User: The target is a bacterial RNase H type-1 domain-containing protein: MNFIIYTDGASRGNPGQSACGIVIQSPDGVIWVQDGKYLGITTNNVAEYHAVLWACQRLISDFTKHLPTSVEFRLDSLLLASQLSGKYKVKNANLQVLHQQIKELEKNLGQVTYNYTPRANNFLADKMANMVLDKQLSA

The starting nanobody, numbered sequentially along its chain, is: QVQLQESGGGLVQAGGSLRLSCAASGNIRRNDEFGWYRQAPGKEREFVAAINYEGDTMYADSVKGRFTISRDNAKNTVYLQMNSLKPEDTAVYYCASINTGYWGQGTQVTVSS

Predicted complex (target, then binder):
């Protein structure tokens, strides 16, 4: 199967209360997964990397009968998309750990690409992350 | 909803330095990325440098080691320190809010030989 994945990290403070959001869909627009996950205290960049890692894990666990042939990640961060594409070096030690974990899981996902997308096109992943934060912080 | 105002452009001799500033206002989020792009006459607009809230940076190969991007998060201001300027750096320099798609009006930088 071919997948398009929108990911976003959100943080209230940097570092601060953080969450990630994912949207896993087909190229024709059918949404298979739309979810958010609370991450605790971390940074925006770490939250964004966790979104990518989590989406990889969900692809592997949730689509065992229809394994990915291609996966296109769409991020609203030019720097992070460039790092994950291998076009720019990851210097932050915490991000290096997550980057390595993502690269291991990529081996199960066929062809993987990472593209920048404007924030307006990433609204649903952003919404999932913020809904989780809003719920967590109101409790 | 983001407004960007560049300043600091001008005429400088080769080997000289300039510092560009970009004041950002409006709906600024902590995960906003800002950058500098440039456009020389008759050429396409090209990427120069980018910076995020956490201070991570990215540079085009043509400016690496000579240009430094920085930001003051309290002032919502982004800077481009341009050292060892070359005639090839002559262009209109644009500030951008990268992940929102907003641009400044540009500031002219001219490097004379």
């Amino acid at each position: 199967m071919n997948f398009i994945i929108y990911t976003d990290g959100a943080s209230r403070g940097n570092p601060g209360q953080s969450a990630c959001g994912i949207v896993i869909q087909s190229p024709d627009g059918v949404i298979w997964v739309q979810d958010g996950k609370y991450l605790g205290i971390t940074t925006n960049n770490v939250a964004e990397y966790h979104a990518v890692l989590w989406a990889c894990q969900r692809l592997i666990s949730d689509f065992t009968k229809h394994l990915p042939t291609s996966v296109e990640f769409r991020l609203d961060s030019l720097l992070l998309a460039s790092q994950l594409s291998g076009k720019y070096k990851v210097k932050n030690a915490n991000l290096q750990v997550l980057h390595q974990q993502i690269k291991e899981l990529e081996k199960n996902l066929g062809q993987v690409t990472y593209n920048y997308t404007p924030r307006a096109n990433n609204f649903l992943a952003d919404k999932m992350a913020n809904m989780v934060l809003d719920k967590q912080l109101s409790a | 909803q983001v407004q960007l105002q560049e300043s600091g452009g001008g005429l400088v001799q080769a080997g000289g330095s300039l510092r560009l500033s970009c004041a950002a206002s409006g709906n600024i989020r902590r995960n906003d990325e800002f950058g500098w792009y440039r456009q020389a006459p008759g050429k396409e607009r090209e990427f120069v440098a980018a910076i995020n809230y956490e201070g991570d940076t990215m540079y085009a190969d043509s400016v690496k080691g000579r240009f430094t991007i920085s930001r003051d998060n309290a002032k919502n201001t982004v800077y481009l320190q341009m050292n060892s300027l070359k005639p090839e750096d002559t262009a209109v320099y644009y500030c951008a809010s990268i992940n929102t798609g907003y641009w400044g009006q540009g500031t002219q930088v001219t490097v004379s030989s």

Reply: Every structure and outcome here comes from computational prediction, not from measurement.

User: What does Met58→Leu/Ile98→Leu do in the first round?

Reply: The binder's Met58, in CDR2, rests against target Ser82 and Tyr88, while Ile98, in CDR3, contacts target Leu78 and Tyr116. Predicted binding is reduced, so the starting design remains the incumbent. No reliable pose emerges to show why.

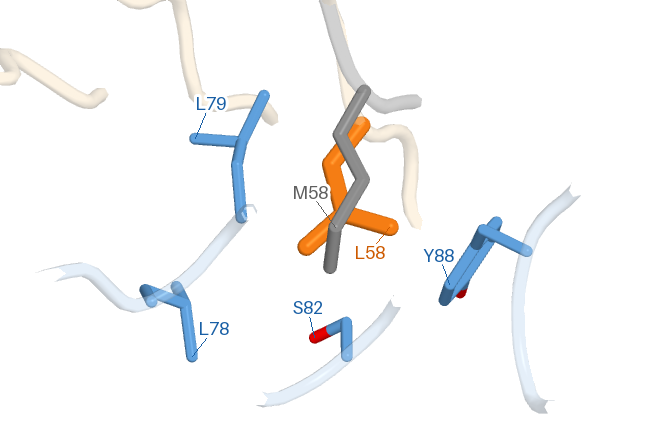
Met58→Leu is shown near target Leu78 and Tyr88, with the old side chain gray, the new one orange and target residues blue. Only one of the repeated predictions is pictured each time, with dashes for its possible hydrogen bonds; some don't hold up in repeat predictions, and the text doesn't count them.

User: What about Thr100→Asp?

Reply: Thr100, in CDR3, only grazes target Arg119. The modelled interface improves, and this becomes the incumbent. Asp100 forms a salt bridge with that arginine, which probably outweighs the loss of binder Asn31's hydrogen bonds to it.

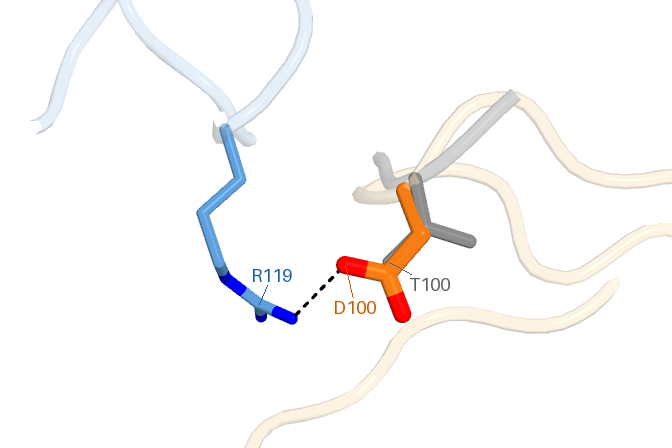
Thr100→Asp is shown beside target Arg119.

User: And Glu54→Asp/Met58→Ile?

Reply: In CDR2, Glu54 hydrogen-bonds to target Asn14 and Asn45, and Met58 now lies across target Leu78, Leu79, Ser82 and Tyr88. Predicted binding is weaker, so both are dropped. Asp54 loses a bond to the backbone of Asn45, and Ile58 misses Ser82. Shorter reach at either position may be responsible.

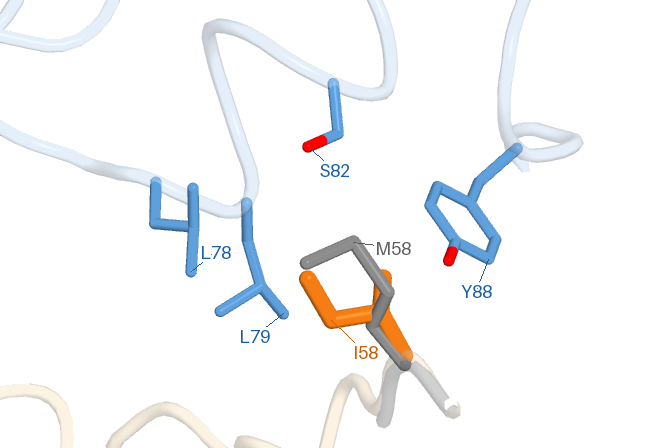
Met58→Ile is shown with target Leu78, Leu79, Ser82 and Tyr88.

User: How does Asn99→Asp fare?

Reply: Asn99, in CDR3, hydrogen-bonds to the backbones of target Asp76 and Arg119. The modelled interface deteriorates sharply, and Asn99 stays. There is no dependable pose, but replacing a hydrogen-bond donor with a negative charge beside Asp76 is a plausible cause.

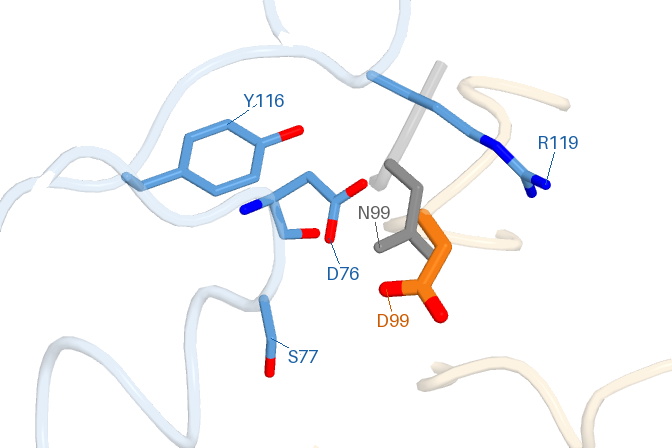
Asn99→Asp is shown near target Asp76 and Arg119.

User: What happens with Asp32→Arg/Thr57→His/Asn99→Gln?

Reply: Asp32, in CDR1, forms a salt bridge with target Arg119, Thr57, in CDR2, brushes target Leu79, and Asn99 has the bonds just described. Predicted binding is improved, and all three carry forward. Arg32 leans on target Asn44, and His57's backbone bonds to target Tyr88. Gln99 packs against and hydrogen-bonds to target Asp76, keeping the backbone link to Arg119. Longer side chains may fit better here, though no single substitution can take the credit.

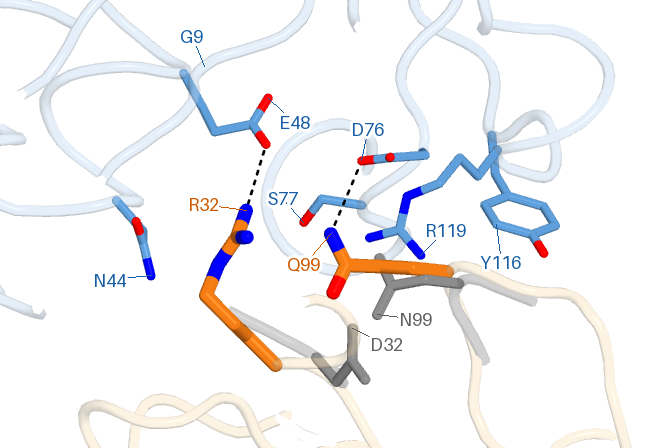
Asn99→Gln and Asp32→Arg are shown with target Asn44, Asp76 and Arg119.

User: What about Met58→Thr/Tyr59→Met/Ile98→Thr?

Reply: Met58 covers the target patch around Leu78, neighbouring Tyr59 skims target Tyr88, and Ile98 contacts target Tyr116. Predicted binding is much weaker, and the incumbent stands. No trustworthy pose results, but the smaller, more polar threonines may sacrifice hydrophobic packing.

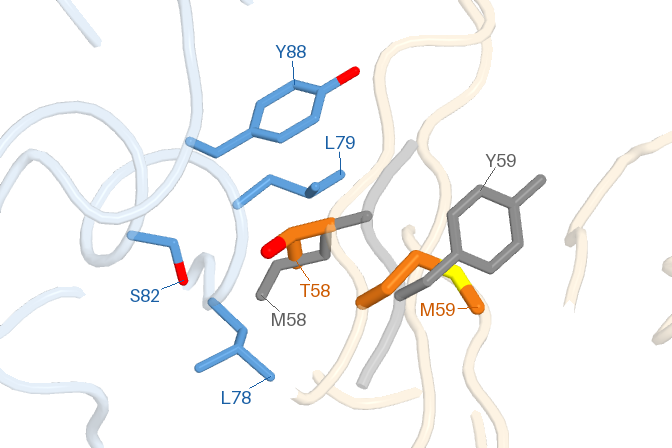
Met58→Thr and Tyr59→Met are shown near target Leu78, Leu79 and Tyr88.

User: And Glu54→Asp/Gln99→Asp?

Reply: Glu54 bonds to target Asn14 and Asn45, and Gln99 to target Asp76. The pair is predicted to diminish binding and is discarded. Asp54 keeps both partners, whereas Asp99 sits against Asp76 without the hydrogen bond. That suggests repulsion between the acids, although this round does not isolate it.

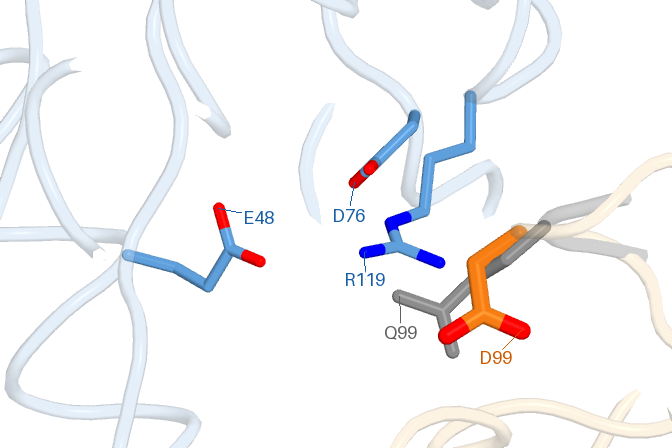
Gln99→Asp is shown with target Glu48, Asp76 and Arg119.

User: What does Asn52→Gly/Asp100→Glu do?

Reply: Asn52, in CDR2, presses against target Leu79, and Asp100 pairs with target Arg119. The combination is predicted to boost binding and becomes the incumbent. Gly52 hardly reaches Leu79, Glu100 keeps the salt bridge, and binder Arg32 gains one with target Asp76, while binder Glu54 loses its bond to target Asn45. Less bulk at one position and more reach at the other may let the loops settle better.

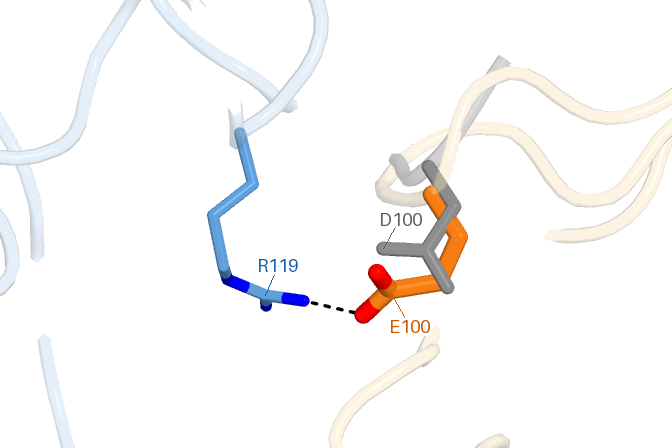
Asp100→Glu is shown beside target Arg119.

User: How about Arg30→Gln/Tyr53→His/His57→Leu?

Reply: Arg30, in CDR1, forms a salt bridge with target Asp126 and contacts target Arg119. In CDR2, Tyr53 rests on target Asn14, and His57 grazes target Leu79 and Tyr88. The modelled interface deteriorates greatly, so none is kept. His53 hydrogen-bonds to Asn14 and Leu57 stays peripheral, but Gln30 finds no stable partner, and binder Arg32 loses its bridge to target Asp76. The missing charge pairs are a likely cause.

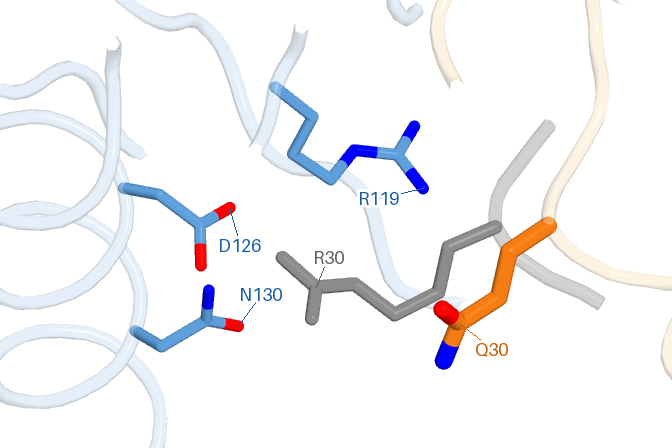
Arg30→Gln is shown with target Arg119, Asp126 and Asn130.

User: And Asp56→Asn/Tyr59→Thr?

Reply: Asp56, in CDR2, hydrogen-bonds to target Asn45, while Tyr59 lightly touches target Tyr88. Predicted binding is greatly reduced, leaving the incumbent in place. Without a reliable pose, the contacts cannot explain the loss.

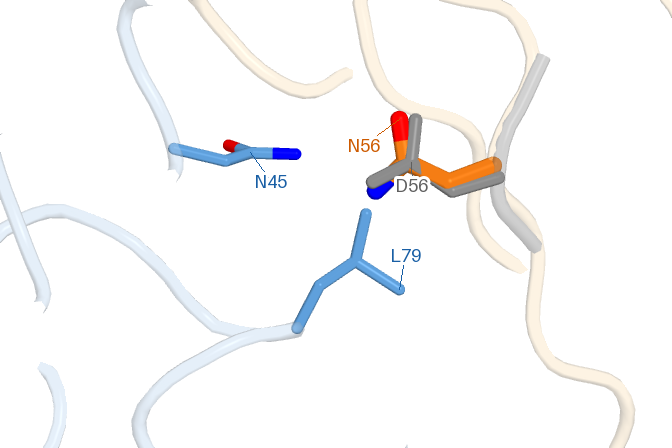
Asp56→Asn is laid onto the incumbent's pose near target Asn45 and Leu79.

User: What comes of Arg32→Asn/Ile51→Tyr?

Reply: Arg32 now forms salt bridges with target Glu48 and Asp76, and Ile51, in CDR2, brushes target Leu79. Predicted binding is far weaker, and both are dropped. The pose is uncertain. Neutral asparagine cannot replace those bridges, though a bulky tyrosine could also disturb its own loop.

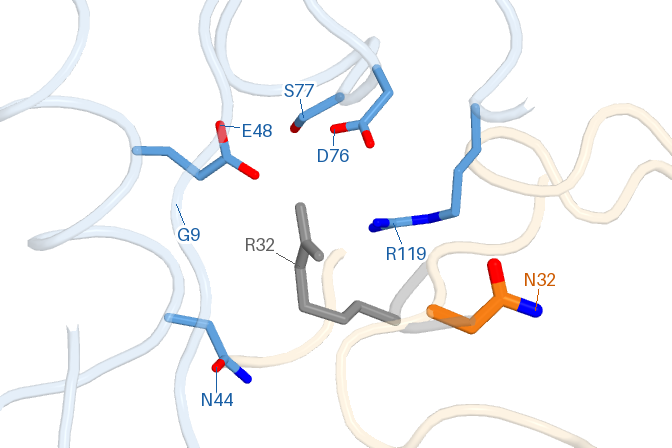
Arg32→Asn is shown with target Asn44, Glu48 and Asp76.

User: What about Arg30→Lys/Glu33→Asp/Gly52→Pro?

Reply: Arg30 engages target Arg119 and Asp126, and Gly52 skims target Leu79. Glu33, in CDR1, hydrogen-bonds to target Ser77 and the backbone of Leu78 and Leu79. The modelled interface deteriorates severely, and the incumbent holds. No clear pose is found; aspartate may fall short of that backbone, or proline may distort CDR2.

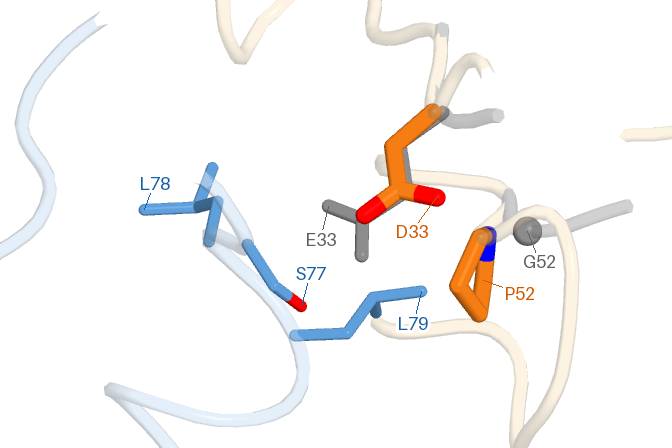
Glu33→Asp and Gly52→Pro are laid onto the incumbent's pose near target Ser77, Leu78 and Leu79.

User: How does Met58→Ile/Ile98→Asn fare?

Reply: Met58 spans target Leu78, Leu79, Ser82 and Tyr88, and Ile98 touches target Leu78 and Tyr116. The pair is predicted to diminish binding greatly and is set aside. Ile58 again misses Ser82, Asn98 gives up Leu78, and binder Arg32 loses its bridge to target Asp76. Thinner hydrophobic packing probably contributes.

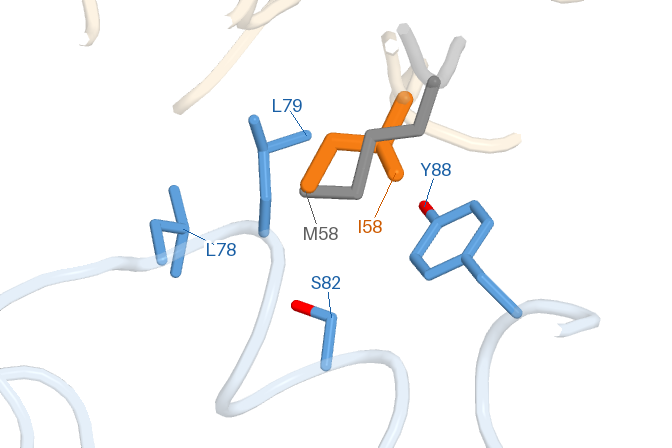
Met58→Ile is shown against target Leu78, Leu79, Ser82 and Tyr88.

User: And Glu33→Gln on its own?

Reply: Glu33 bonds to the target stretch from Ser77 to Leu79. Predicted binding is much weaker, so glutamate stays. Gln33 keeps the same contacts, but binder Arg32 loses its bridge to target Asp76, and binder Met58 slips off target Leu78. A charged carboxylate probably holds backbone NH groups more firmly than an amide does, steadying the surrounding contacts.

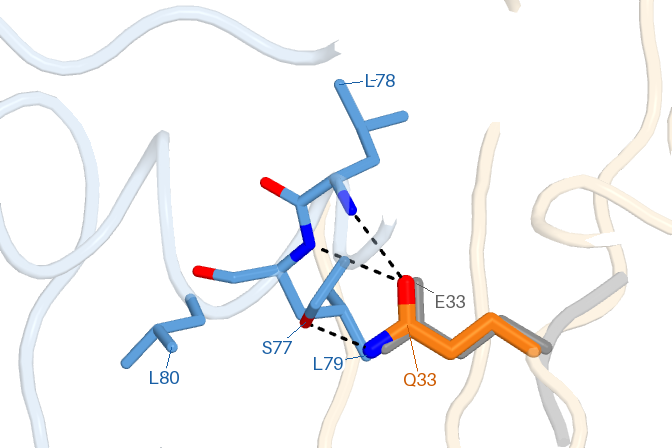
Glu33→Gln is shown with target Ser77, Leu78 and Leu79.

User: What does Tyr59→Phe/Glu100→Leu do?

Reply: Tyr59 grazes target Tyr88, and Glu100 pairs with target Arg119. Predicted binding is sharply reduced, and neither is kept. Phe59 makes the same light contact, while Leu100 merely rests against the arginine. The lost salt bridge is the likelier cause, though the two changes are not separated.

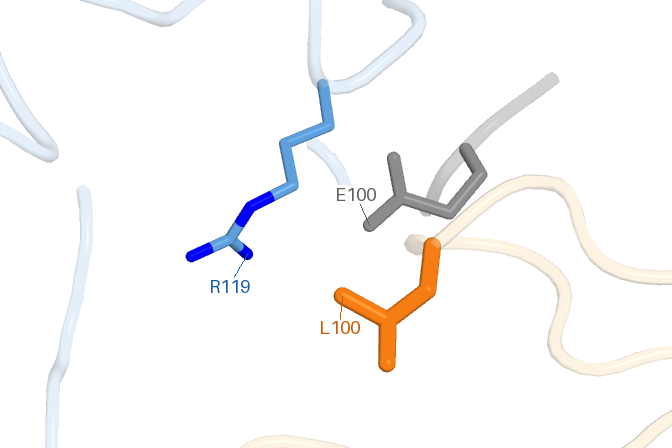
Glu100→Leu is shown beside target Arg119.

User: How about Arg30→Glu?

Reply: Arg30 pairs with target Asp126 but lies close to the positive charge of target Arg119. The modelled interface deteriorates, so arginine remains. Glu30 moves against target Gly13 instead of pairing with Arg119, and binder Arg32 and Asp56 also lose contacts. The bridge to Asp126 seems worth more than relief from repulsion between the arginines.

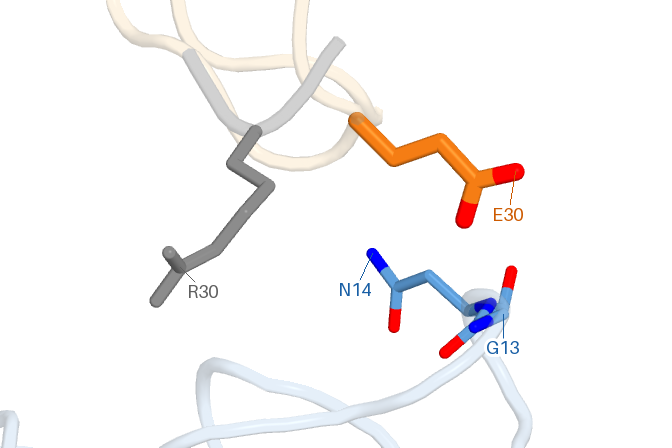
Arg30→Glu is shown near target Gly13 and Asn14, with the incumbent laid onto the new pose.

User: And Gly52→Pro/Glu54→Thr/Asp56→Leu?

Reply: Gly52 brushes target Leu79, while Glu54 and Asp56 hydrogen-bond to target Asn14 and Asn45, respectively. Predicted binding is far weaker, and the incumbent stays. No dependable pose emerges, but removing two carboxylates and stiffening the loop could each be costly.

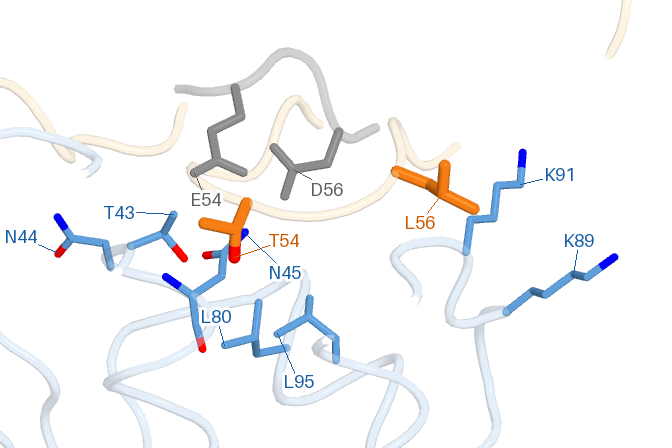
Glu54→Thr and Asp56→Leu are laid onto the incumbent's pose near target Thr43, Asn44 and Asn45.

User: Which design is best overall, and what does this target want?

Reply: The round-eight incumbent carries Asp32→Arg/Asn52→Gly/Thr57→His/Asn99→Gln/Thr100→Glu. Its interface is modelled with confidence, and its predicted binding is much stronger than the starting design's.

Its sequence is: QVQLQESGGGLVQAGGSLRLSCAASGNIRRNREFGWYRQAPGKEREFVAAIGYEGDHMYADSVKGRFTISRDNAKNTVYLQMNSLKPEDTAVYYCASIQEGYWGQGTQVTVSS

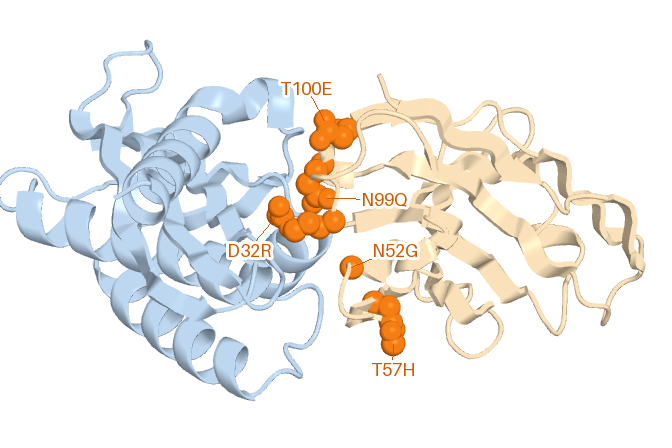
The final complex shows the target in pale blue and the binder in pale orange, with substituted side chains as orange spheres.

The predictions favor complementary charges: binder Arg30 against target Asp126, binder Arg32 against target Glu48 and Asp76, and an acid at binder position 100 against target Arg119. Of the gains, only introducing that acid is isolated by a single substitution.

For hydrogen bonds, they favor binder Glu33 at target Ser77 to Leu79, a neutral amide at binder position 99 beside target Asp76, and binder Glu54 and Asp56 facing target Asn14 and Asn45. Hydrophobic binder residues Met58 and Ile98, with framework Phe47, cover the surface around target Leu78.

The predictions disfavor neutralizing binder Glu33 or placing an acid at position 30 or 99. Less certainly, since those substitutions come in combinations, they also disfavor proline at 52, shorter side chains at 58 and polar ones at 98.